# Interface edits in a minibinder against Rru_A2144

The target was the UPF0386 protein Rru_A2144 from Rhodospirillum rubrum: MTISRTEQRVLHVLALGGRILHERGEGPKITTITCVTRDGLILADCDLAVFSRLRRRRLIESRAGGPYRLSPLGRAMVRPQSDNQGHITC

The starting design was a 69-residue minibinder: SKKARKRRLFNAFKRVVYRLLKSGNKSAIKIALMHYWKALDEIDDDDDDDDDDEEATRLMTRIQSVLSQ

Every statement about binding rests on a computed assessment of a predicted structure, and nothing was measured.

The site on the target combined a nonpolar patch (Met1, Ile3, Leu59, Pro72, Leu73, Ala76 and Met77) with a basic stretch (Arg53 and Arg55 through Arg58). In the starting model, binder helices 2 and 3 lay against the patch, while binder Asp41 and the acidic loop between these helices faced the arginines. Each mutant was built on, and compared with, the best design so far, called the baseline.

## Helix 2 and the acidic loop

The first mutant combined Leu40Val and Asp41Trp in helix 2 with Asp48Phe in the loop. Leu40 had grazed target Arg56, Asp41 had formed salt bridges with target Arg53, Arg56 and Arg57, and Asp48 had paired with target Arg24. With these edits, the predicted affinity of the binder for the target fell. No reliable bound arrangement emerged. Replacing carboxylates with aromatic rings probably weakened the attraction to the arginines, although the edits could not be judged separately.

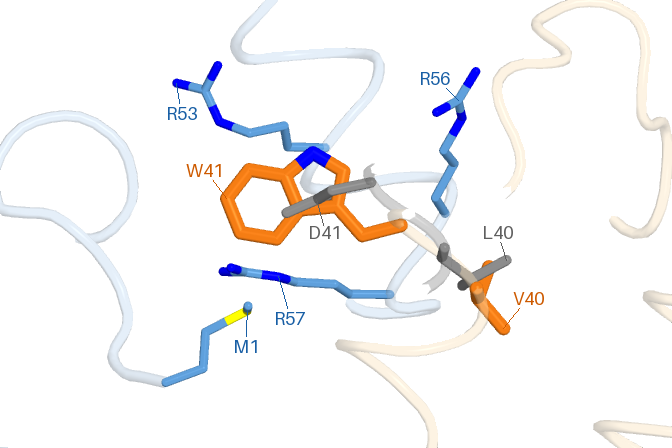
Asp41Trp and Leu40Val near target Arg53, Arg56 and Arg57, with old side chains in gray, new ones in orange and target residues in blue. Dashes in these pictures mark polar contacts in a single prediction; the discussion ignores those that don't recur across predictions.

Phe10Leu, Trp37Phe and Ala56Tyr altered one residue in each helix. Phe10 had made no lasting target contact, and Ala56 had rested on target Arg58. Trp37 had nestled among target Met1, Ile3, Arg57, Leu59 and Met77 and hydrogen-bonded to the Arg57 backbone. The edits left a far weaker predicted binder, which could not be placed with confidence. Phenylalanine is smaller than tryptophan and lacks its ring NH donor, a plausible cause, though crowding by the new tyrosine was also possible.

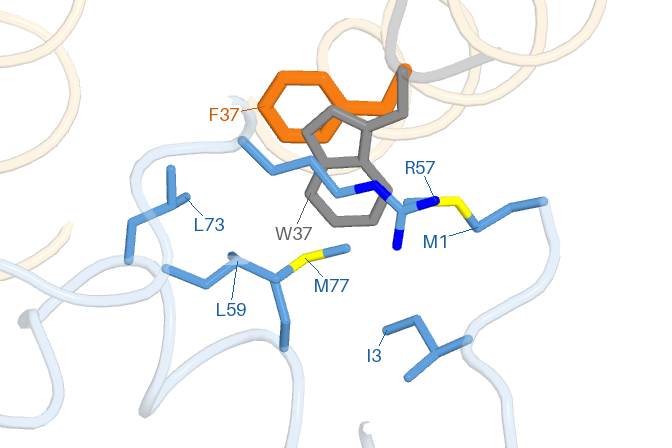
Trp37Phe with target Met1, Ile3, Arg57, Leu59 and Met77.

Asp51Glu lengthened a loop residue that had formed a salt bridge with target Arg55 and had both touched and hydrogen-bonded to target Tyr68. The target was predicted to find this mutant an essentially unchanged partner, and the edit was not kept. Glutamate preserved those interactions, as might be expected from its identical charge. Elsewhere, some packing was gained and salt bridges to target Arg53 and Arg24 were lost.

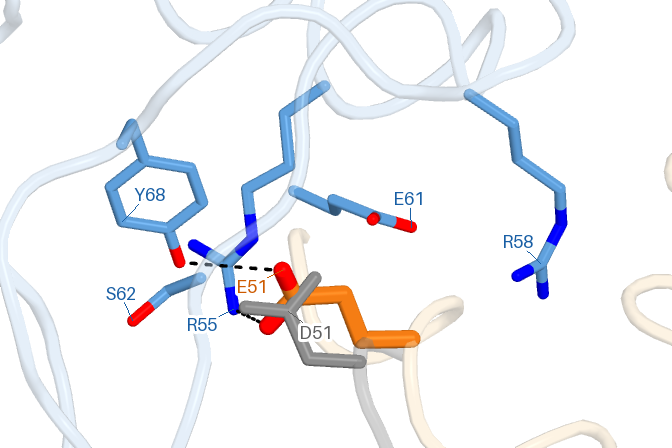
Asp51Glu with target Arg55, Arg58 and Tyr68.

The next mutant carried Met34Phe, Trp37Met and Asp48Gly. Met34, in helix 2, had only brushed target Met1 and Thr2, while Trp37 had occupied the nonpolar patch and Asp48 had paired with target Arg24. The computed verdict for binding was impairment. The binder's position became uncertain, so new contacts could not be assigned. Loss of the broad indole ring was a likely, but not isolated, contributor.

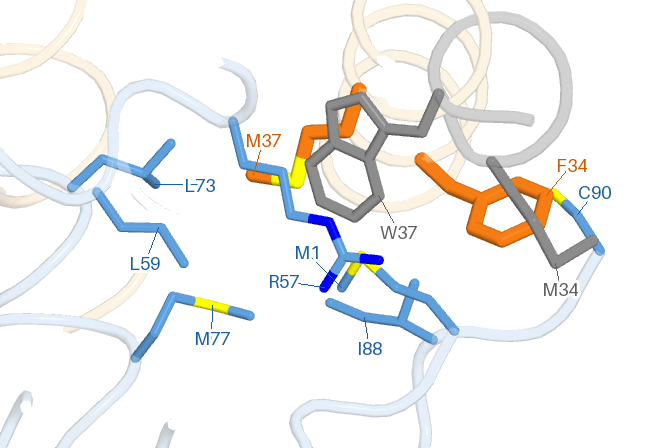
Trp37Met and Met34Phe with target Met1, Arg57, Leu59 and Met77.

Asp41Gln, Asp47Asn and Ile63Tyr were tried together. Asp41 had engaged the target's arginine cluster, loop residue Asp47 had made a backbone hydrogen bond with target Arg55, and Ile63 in helix 3 had just reached target Leu73. Predicted affinity for this mutant went down sharply, and no dependable complex was obtained. Neutralizing two acids opposite a basic surface may have been costly, as may the added bulk at binder position 63.

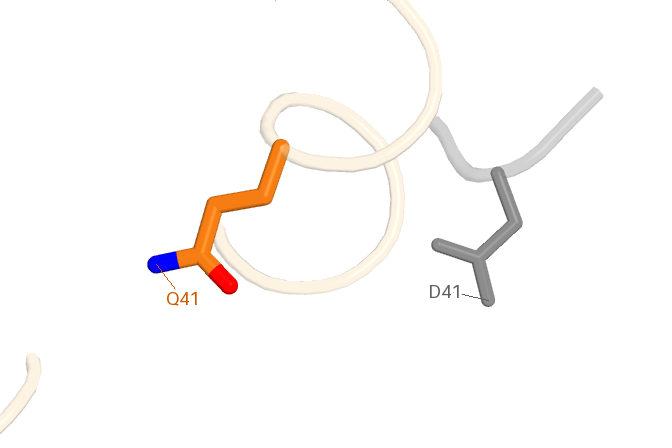
Asp41Gln, with the old binder overlaid on the new pose and no target residue near enough to draw.

Trp37Met was then paired with Lys38Glu, exchanging the tryptophan in the nonpolar patch and a helix 2 neighbor that had no stable target contact. The predicted effect on binding was strongly unfavorable. The model offered no trustworthy placement. Suspicion again fell on the missing indole, although the charge reversal could also have mattered.

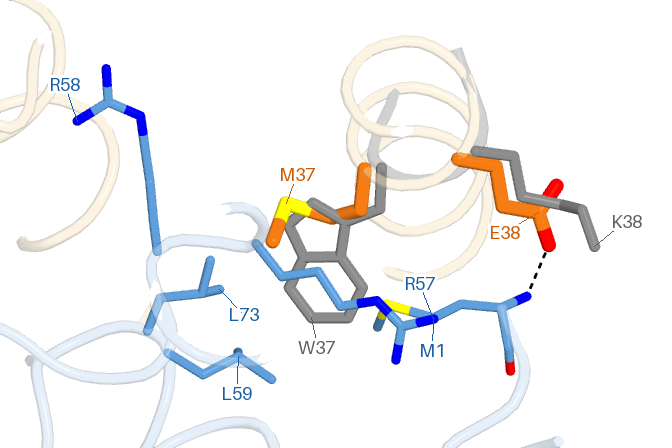
Trp37Met and Lys38Glu with target Met1, Arg57, Leu59 and Leu73, the old binder overlaid on the new pose.

Asp51Gln removed the charge from the loop residue that had engaged target Arg55 and Tyr68. With this edit, modelled affinity stayed about where it was, and the starting design remained the baseline. The glutamine held no steady contact, and binder Asp50 lost its backbone hydrogen bond with target Arg58. Meanwhile, binder Asp48 gained contacts with target Arg24 and Lys29, and binder Lys38 with target Thr2. The loop's individual contacts therefore seemed replaceable.

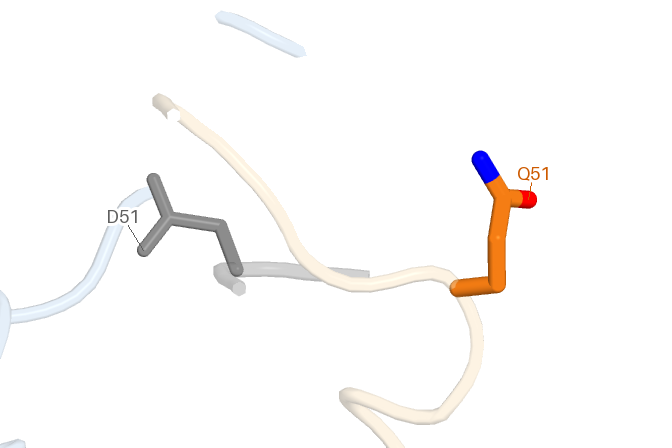
Asp51Gln, with the old binder superimposed on the new pose and no target residue within drawing range.

## Helices 2 and 3 around the nonpolar patch

Lys30Val replaced a helix 2 residue that had no persistent contact with the target. The edit left a stronger predicted binder, which became the baseline. The valine made no persistent contact either, so the contacts did not explain the gain.

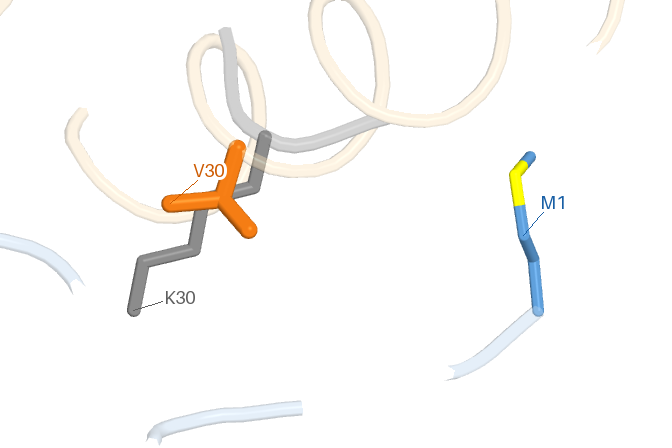
Lys30Val with target Met1.

Met34Tyr and Ala56Ile followed. In this baseline, Met34 had lain against target Met1, and Ala56 against target Arg58. The target was predicted to find the mutant a tighter partner, and both edits were carried forward. Binder Tyr34 met target Thr2 and Met77, and binder Ile56 stayed on target Arg58. In the binder loop, Asp53 gained a backbone hydrogen bond with that arginine, while Asp51 lost its hydrogen bond to target Tyr68. Either larger side chain might have buried more nonpolar surface.

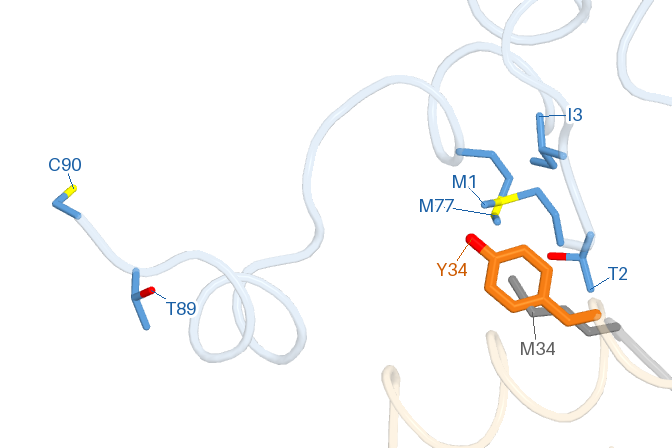
Met34Tyr with target Met1, Thr2, Ile3 and Met77.

Another mutant combined Tyr34Val, Asp50Glu and Met60Ala. Tyr34 had touched target Thr2 and Met77, Asp50 had made a backbone hydrogen bond with target Arg58, and Met60 in helix 3 had spanned target Arg58 and Leu73. The computed verdict was severe impairment. No convincing bound pose remained. Shortening packing residues on both helices probably left gaps at the interface, but no single edit could be blamed.

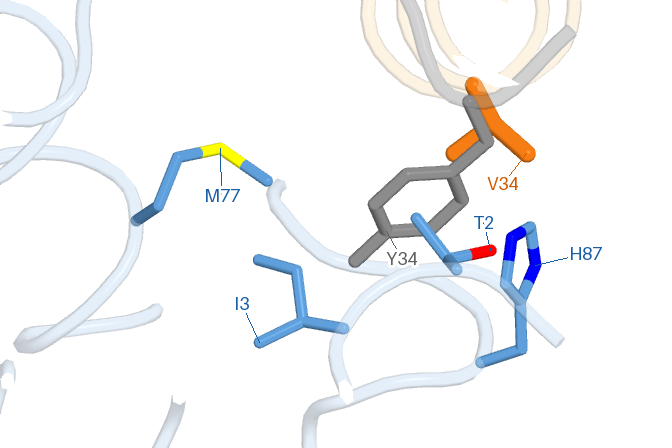
Tyr34Val with target Thr2, Ile3, Met77 and His87.

Tyr34Asn alone put a small amide in place of the ring that had touched target Thr2 and Met77. Predicted affinity went down. The asparagine hydrogen-bonded to target Thr2 and to the backbones of target Ile88 and Thr89, and binder Val30 and Ile31 reached target Cys90. The side chain no longer touched target Met77, however, suggesting that polar contacts, which compete with water, were a poor exchange for nonpolar packing here.

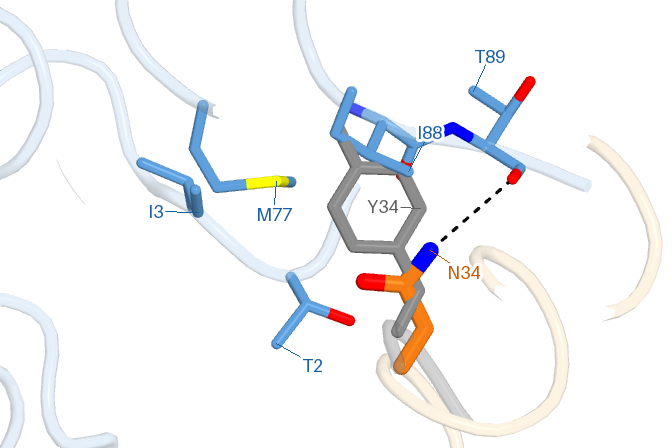
Tyr34Asn with target Thr2, Met77, Ile88 and Thr89.

Lys6Ser, Asp50Gly and Gln64Ala were introduced together. Lys6 in helix 1 had no regular target contact, Asp50 had bonded through the backbone with target Arg58, and Gln64 in helix 3 had rested on target Pro72 and Leu73. The predicted effect on binding was strongly favorable, and all three edits entered the baseline. Binder Ala64 kept both contacts, Gly50 only skimmed target Arg55, and Ser6 remained unengaged. Binder Leu40 gained a backbone hydrogen bond with target Arg56, and binder Asp41 traded its salt bridge with target Arg56 for one with Arg53. A methyl group may have suited the nonpolar edge better than an amide, or glycine may have relaxed the loop, but their contributions were not separated.

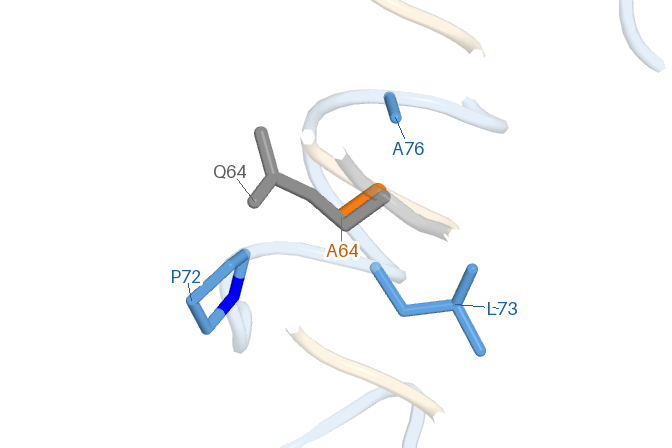
Gln64Ala with target Pro72, Leu73 and Ala76.

## The helix 2 face opposite target Met77

Tyr34Met restored the original residue where tyrosine had, in this baseline, packed against target Met77. With this edit, expected affinity stayed roughly level, and tyrosine was retained. The methionine lightly touched target Thr2, Met77 and Gly86, while other binder residues gained contacts with target Lys29, Gln85 and Gly86. This hinted that Ala56Ile had contributed to the earlier joint gain, although the background had since changed.

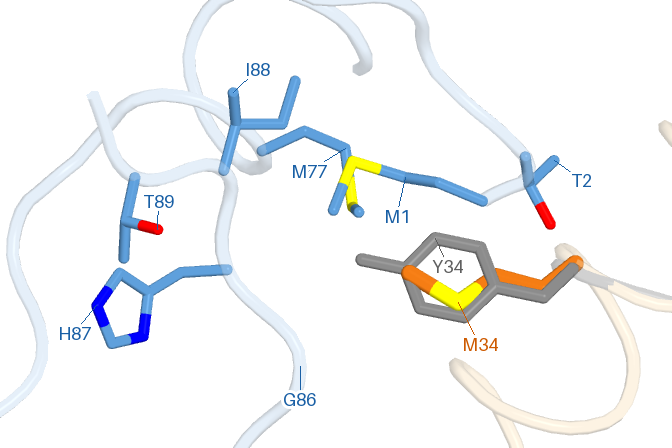
Tyr34Met with target Thr2, Met77 and Gly86.

Trp37Val was combined with Asp53Glu. Trp37 had contacted target Ile3, Arg57, Leu59 and Met77, keeping its hydrogen bond, and loop residue Asp53 had made a backbone hydrogen bond with target Arg58. The pair left a much weaker predicted binder, without a well-defined pose. Valine was probably too short to fill the tryptophan's place, a likelier cause than the conservative loop edit.

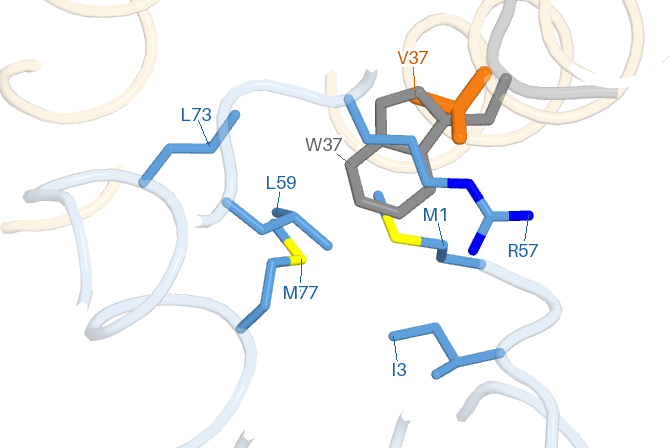
Trp37Val with target Ile3, Arg57, Leu59 and Met77.

Trp37Met and Asp52Asn changed the same tryptophan and a loop residue that had scarcely reached target Arg58. The target was predicted to find this mutant a far looser partner. The methionine touched target Met1, Arg57 and Leu59 but lacked the hydrogen bond and the contacts with target Ile3 and Met77, and the asparagine made no lasting contact. The binder shifted, gaining contacts elsewhere while its Tyr34 left target Met77 and its Leu40 left target Arg56. The indole thus appeared to hold helix 2 in register, although it was never edited alone.

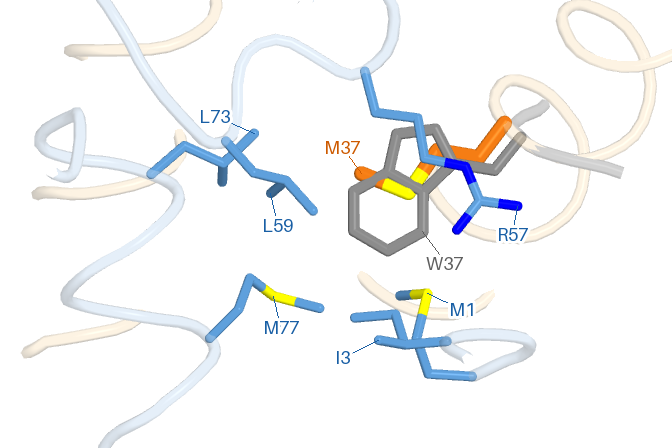
Trp37Met with target Met1, Ile3, Arg57, Leu59 and Met77.

Ser23Ala, Ala28Gly and Tyr34Phe formed another mutant. Ser23 in helix 1 and Ala28 in helix 2 had no consistent target contacts, whereas Tyr34 had lain against target Met77. The computed verdict was no appreciable change, and the baseline stood. The first two positions remained unengaged, the phenylalanine met target Met1, Met77 and Cys90, and the loop gained contacts with target Arg24 and Lys29. The tyrosine hydroxyl seemed dispensable.

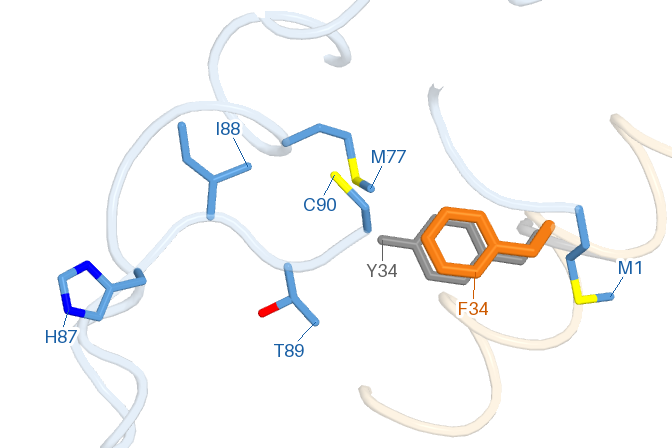
Tyr34Phe with target Met1, Met77 and Cys90.

## The whole interface

The best design carried Lys6Ser, Lys30Val, Met34Tyr, Asp50Gly, Ala56Ile and Gln64Ala. It was predicted to bind far better than the starting design, with a confidently modelled interface.

Its sequence was: SKKARSRRLFNAFKRVVYRLLKSGNKSAIVIALYHYWKALDEIDDDDDDGDDDEEITRLMTRIASVLSQ

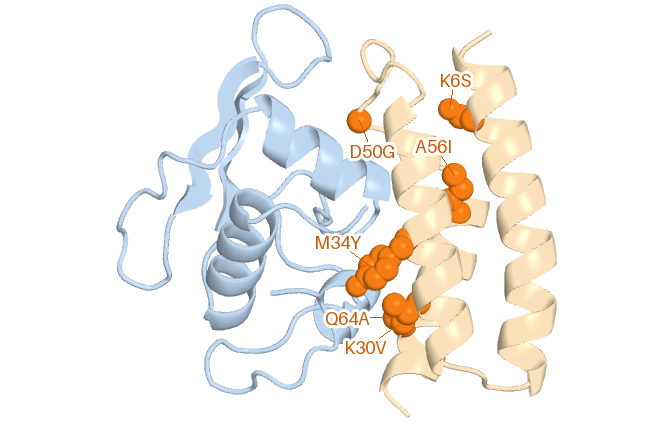
The final complex, with the target in pale blue, the binder in pale orange and side chains that differ from the start as orange spheres.

The predictions favored a binder centered on tryptophan at position 37, covering target Ile3, Leu59 and Met77 and hydrogen-bonding to the target Arg57 backbone. Around it, they favored nonpolar packing: binder Leu33 on target Leu73 and Met77, binder Ile56 and Met60 along target Arg58, and a small binder Ala64 against target Pro72 and Leu73. None of these was tested alone. Binder position 34 accepted tyrosine, phenylalanine or methionine about equally, and valine was preferred to lysine at position 30 for reasons the contacts did not reveal.

Opposite the basic stretch, the favored design kept an acid at binder position 41, paired with target Arg53 and Arg57. Binder Leu40 and Ile43 made backbone hydrogen bonds with target Arg56, and binder Asp53 and Thr57 hydrogen-bonded with target Arg58. The loop was more permissive, accepting glycine at position 50 and glutamate or glutamine at position 51. The predictions argued most consistently against replacing binder Trp37, and directly against asparagine at position 34. On the evidence of combined edits, they also disfavored removing the charge at binder position 41 or shortening positions 34 and 60 together.